Biochemist: The target is a DUF1311 domain-containing protein from Alphaproteobacteria.

Target sequence: MLRFLLPALFFLPMPVLAQDVDCANAMAQRDLNICAEQDWQEADVGLNRAYQETLAKMKAIDADLPPALQGAETALRTAQRAWITYRDAHCSASGFRVRGGSAEPLLIYGCLRQTTIDRTEELLELTEF

Starting minibinder: MTNREIAEEFERLAREGATPAELIAFLFRGYRDADVWSDDNADLVAALVAYEWLNMQLGRGTLDPATEAKAKEVRARIKEELRRR

All structures and binding outcomes here are computed predictions, not measurements. What do the binder changes D35N and E52K do?

Structural biologist: Predicted binding is greatly reduced. Binder D35, in helix 3, has no stable target contact, while E52, in helix 4, lies against target L106 and L107. The variant cannot be placed reliably. Reversing an interface charge is the likelier cause, though the changes aren't separated.

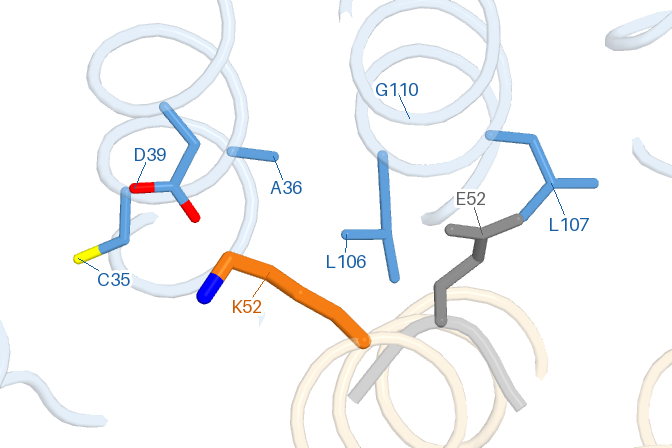
E52K, overlaid on the parent pose, with the old side chain gray, the new one orange and target residues, including L106 and L107, blue. Dashes in these pictures mark polar contacts in a single prediction; only those that persist from model to model count as bonds in the text.

Biochemist: What about R4V with V49A?

Structural biologist: That is a large predicted loss. Binder R4, in helix 1, touches target A24 and shares a backbone hydrogen bond with it; V49, in helix 4, meets target L106. No dependable complex emerges. Alanine may cover that leucine too poorly, but either change could be responsible.

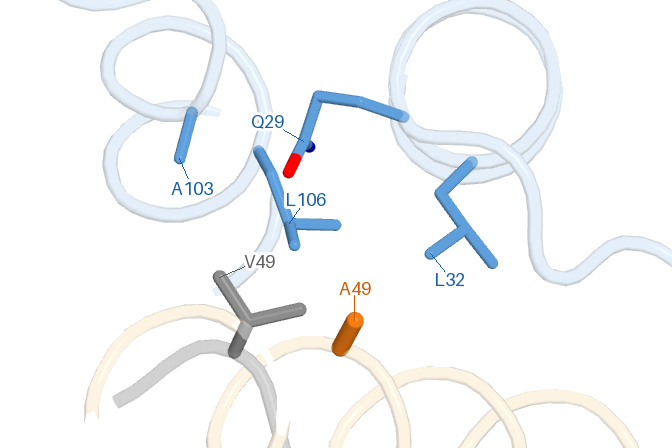
V49A beside target Q29, L32, A103 and L106.

Biochemist: And G59Q with R60I, in helix 4?

Structural biologist: The design underperforms in silico. Binder G59 only grazes target R113, but R60 contacts target C23 and forms a salt bridge with D39. The new placement is uncertain. Isoleucine cannot pair with aspartate's negative charge, which may explain the loss.

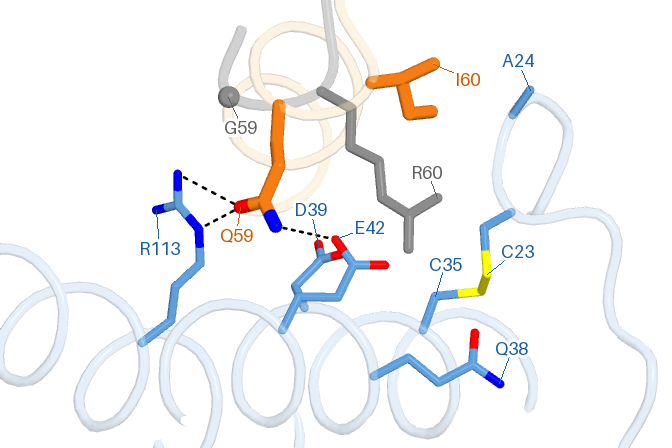
R60I and G59Q near target C23, D39 and R113.

Biochemist: How do L48S and E52D fare on that helix?

Structural biologist: They are predicted to weaken binding sharply. Binder L48 and E52 both rest on target L107, with E52 also reaching L106. The variant has no trustworthy pose; plausibly, these shorter, polar side chains offer the leucines too little hydrocarbon.

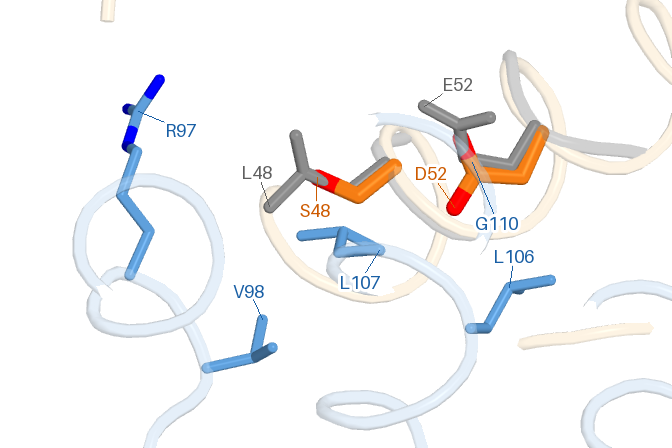
E52D and L48S, overlaid on the parent pose, near target R97, L106 and L107.

Biochemist: What does L48A do alone?

Structural biologist: Predicted binding is essentially unchanged, so the starting design remains the parent sequence. Binder A48 still touches target L107, although binder E52 loses that contact. A large hydrophobic side chain seems unnecessary at position 48.

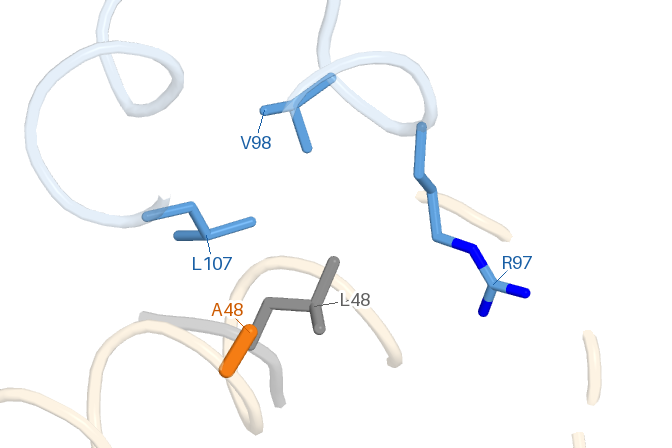
L48A beside target R97, V98 and L107.

Biochemist: And N3R, in helix 1?

Structural biologist: Predicted binding is improved, and this becomes the parent sequence. Binder N3 hydrogen-bonds to the backbone of target C23 and A26, whereas R3 has no consistent target contact. These contacts don't explain the gain.

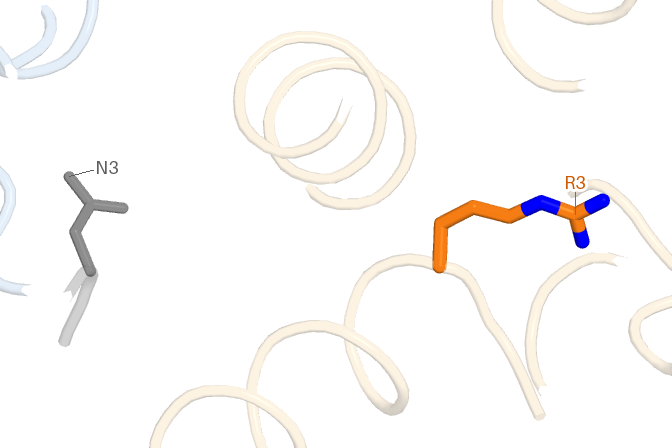
N3R, with the old binder overlaid on the new pose and no target residue close enough to draw.

Biochemist: What happens with L23F, V45H and E52D?

Structural biologist: They bring a large predicted loss. Binder L23, in helix 2, contacts target M27; in helix 4, V45 brushes target V98 and E52 meets target L106. The new complex is unresolved. Both designs containing E52D fare poorly, suggesting that glutamate's reach matters, though neither isolates it.

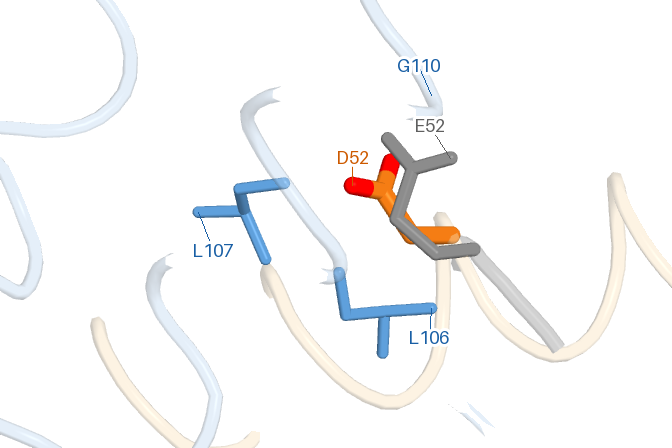
E52D beside target L106, L107 and G110.

Biochemist: How about F10W and A14I, in helix 1?

Structural biologist: Predicted binding is reduced. Both binder positions touch target M27 before and after, so the extra bulk finds no new partner. Crowding around the methionine is possible, but the contacts don't establish it.

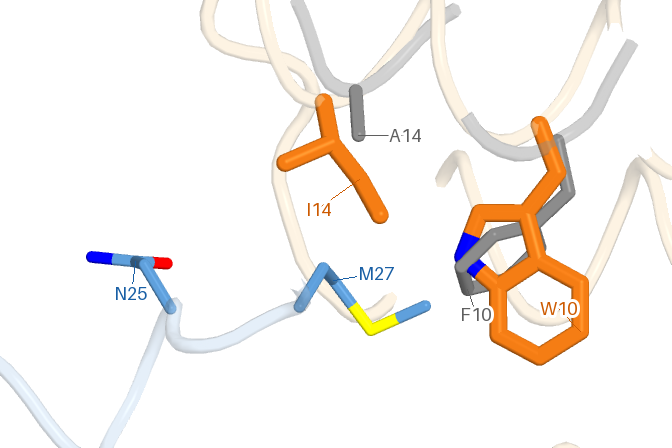
A14I and F10W near target N25 and M27.

Biochemist: And A14V, L23V and G59F together?

Structural biologist: The design performs about as well as its parent in silico and isn't kept. Binder V14 adds target N25 to its M27 contact, and F59 spreads over target D39, E42, A43, R113 and I117. The shorter binder V23, however, loses M27. Gains and losses may cancel.

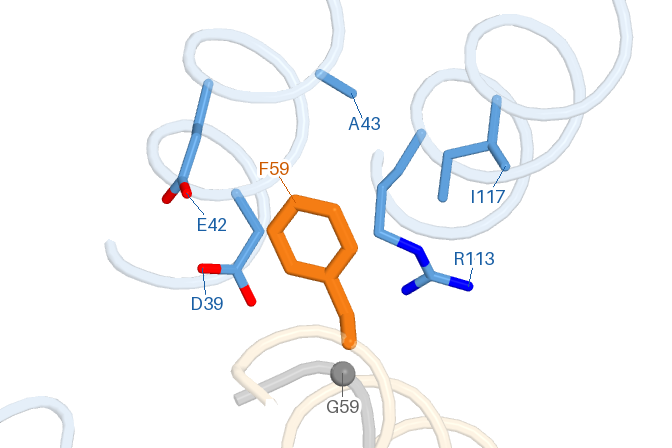
G59F with target D39, E42, A43, R113 and I117.

Biochemist: What if A14V comes with V49L?

Structural biologist: That pair is predicted to weaken binding. Binder position 14 stays on target M27, while position 49 trades target L106 for A103. Leucine's shape may suit this spot less well than valine's, though its effect isn't isolated.

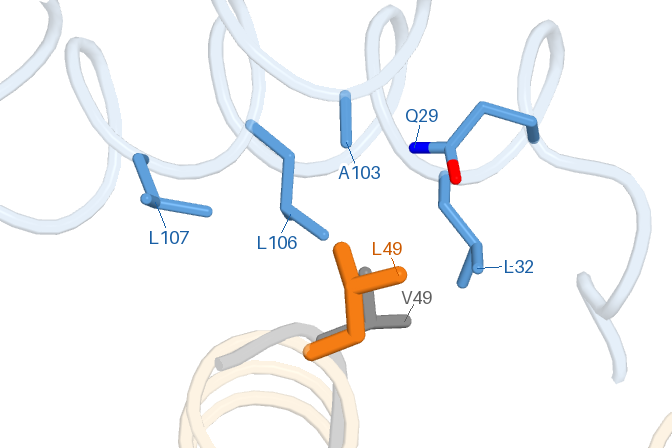
V49L near target A103, L106 and L107.

Biochemist: What do L48E and M56I do in helix 4?

Structural biologist: They give a predicted gain, and both carry forward. Binder E48 keeps leucine's contacts with target R97 and L107 and adds a salt bridge to R97. Binder I56, like methionine, sits against target L32 and C35. Elsewhere, binder V45 gains target R97 and V98, binder P20 replaces F10 on target M27, and binder R60 loses a hydrogen bond to target C23. Charge pairing and a more rigid hydrophobic side chain could both help.

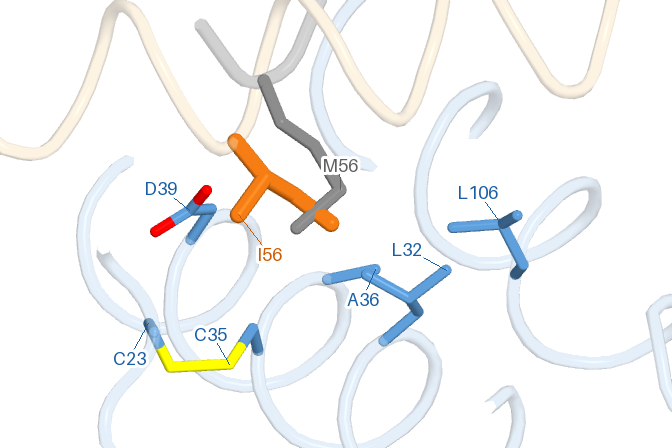
M56I near target C23, L32, C35 and A36.

Biochemist: And E11W with V49I?

Structural biologist: This design outperforms the parent sequence in silico and replaces it. Binder E11, in helix 1, has no lasting target contact, but tryptophan reaches target M27 and L32. Binder I49 holds target L106 and adds A103, while binder P20 leaves M27. Both changes plausibly bury more hydrophobic surface. Unlike leucine, isoleucine retains valine's branch near the backbone, which may preserve the L106 contact.

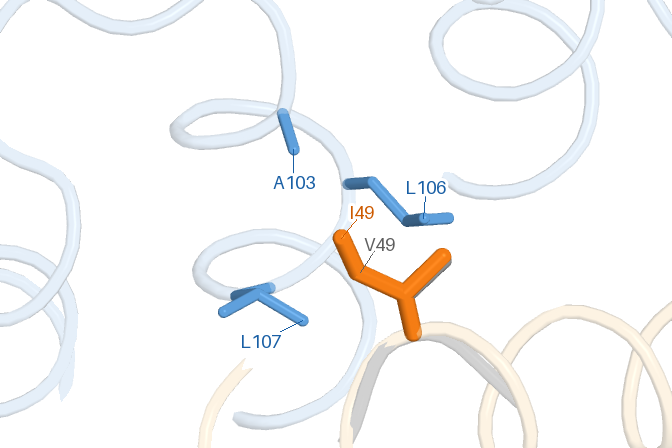
V49I beside target A103, L106 and L107.

Biochemist: What comes of A14G, L23I and A42P?

Structural biologist: Predicted binding is improved, and all three join the parent sequence. Their own contacts hardly differ: binder G14 skims target M27, binder I23 rests against it, and P42, in a binder loop, has no steady partner. Elsewhere, binder W53 gains a hydrogen bond to the target A26 backbone, and binder N55 meets target R113. Binder Q57 moves its hydrogen bond from the backbone of target A24 to C23, and binder T62 leaves A24. The binder may settle differently, but no single change earns the credit.

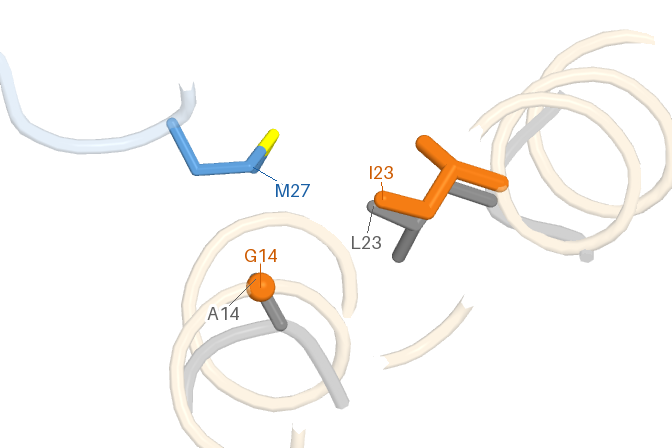
L23I and A14G beside target M27.

Biochemist: What about reverting one position, with I56M?

Structural biologist: Predicted binding is greatly reduced. Methionine keeps target L32, C35 and A36 but loses isoleucine's contact with C23. Binder E52, W53 and N55 also lose their links to target G110, A26 and R113, respectively. This isolates a preference for isoleucine in this background, perhaps because its compact, branched shape seats helix 4 better.

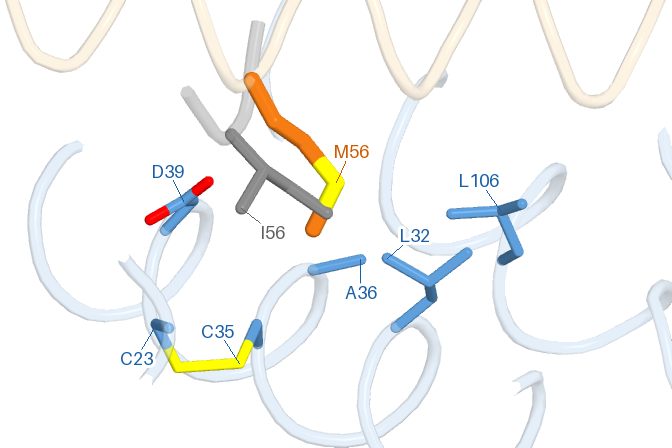
I56M near target C23, L32, C35 and A36.

Biochemist: And I56Y with R60W?

Structural biologist: The pair underperforms by a wide margin in silico. In the parent sequence, binder I56 occupies that same patch, while R60 contacts target C23 and A24 and pairs with D39. The variant finds no convincing placement. Tyrosine may be too bulky, and tryptophan cannot supply the salt bridge.

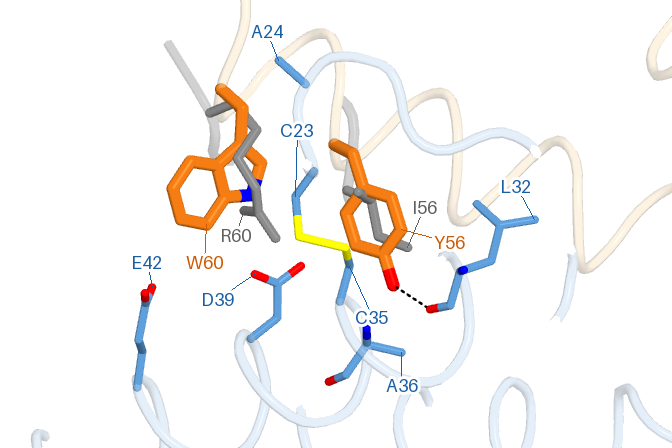
I56Y and R60W near target C23, A24, L32 and D39.

Biochemist: How do F10I and N55H fare?

Structural biologist: They are predicted to weaken binding severely. Binder F10 lies against target M27 and binder N55 against target R113, but their replacements cannot be positioned reliably. Losing an aromatic ring beside methionine or putting histidine beside arginine could each be costly.

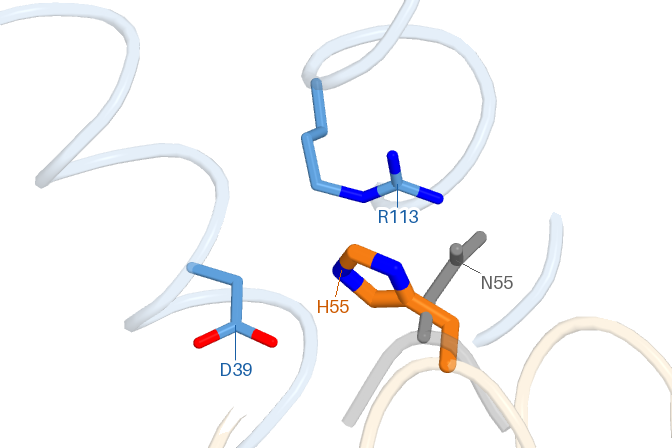
N55H beside target D39 and R113.

Biochemist: Which design is best overall, and what does this target want?

Structural biologist: The best carries N3R, E11W, A14G, L23I, A42P, L48E, V49I and M56I. Its interface is confidently modelled, and its predicted binding is greatly improved over the start.

Final sequence: MTRREIAEEFWRLGREGATPAEIIAFLFRGYRDADVWSDDNPDLVAAEIAYEWLNIQLGRGTLDPATEAKAKEVRARIKEELRRR

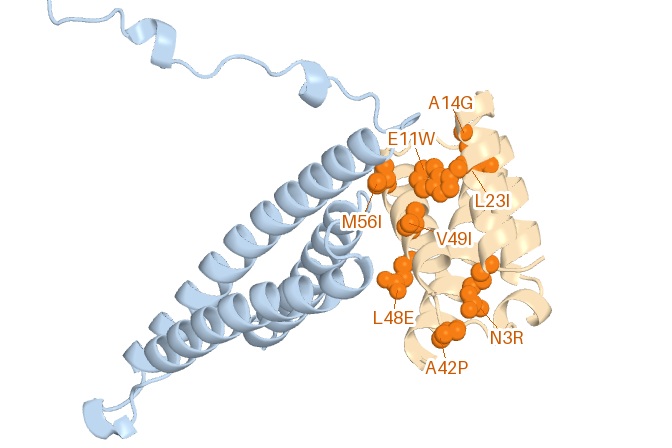
The final complex, with the target pale blue, the binder pale orange and side chains that differ from the start as orange spheres.

Structural biologist: The predictions favor an interface built on binder helix 4, with branched hydrophobic residues at its center: I56 against target C23, L32, C35 and A36, and I49 against target A103 and L106. Salt bridges flank them, from binder E48 to target R97 and from binder R60 to target D39. Binder V45, E52 and N55 add contacts with target V98, L106 and R113, respectively, while binder W53 and Q57 hydrogen-bond to the backbone of the target's loop. Aromatic and aliphatic binder residues F10, W11, I23 and W53 surround target M27.

On the binder, the predictions disfavor methionine at 56. Less certainly, since these changes come in combinations, they also disfavor tyrosine there, alanine or leucine at 49, a shorter or positive side chain at 52, and losing the positive charge at 60.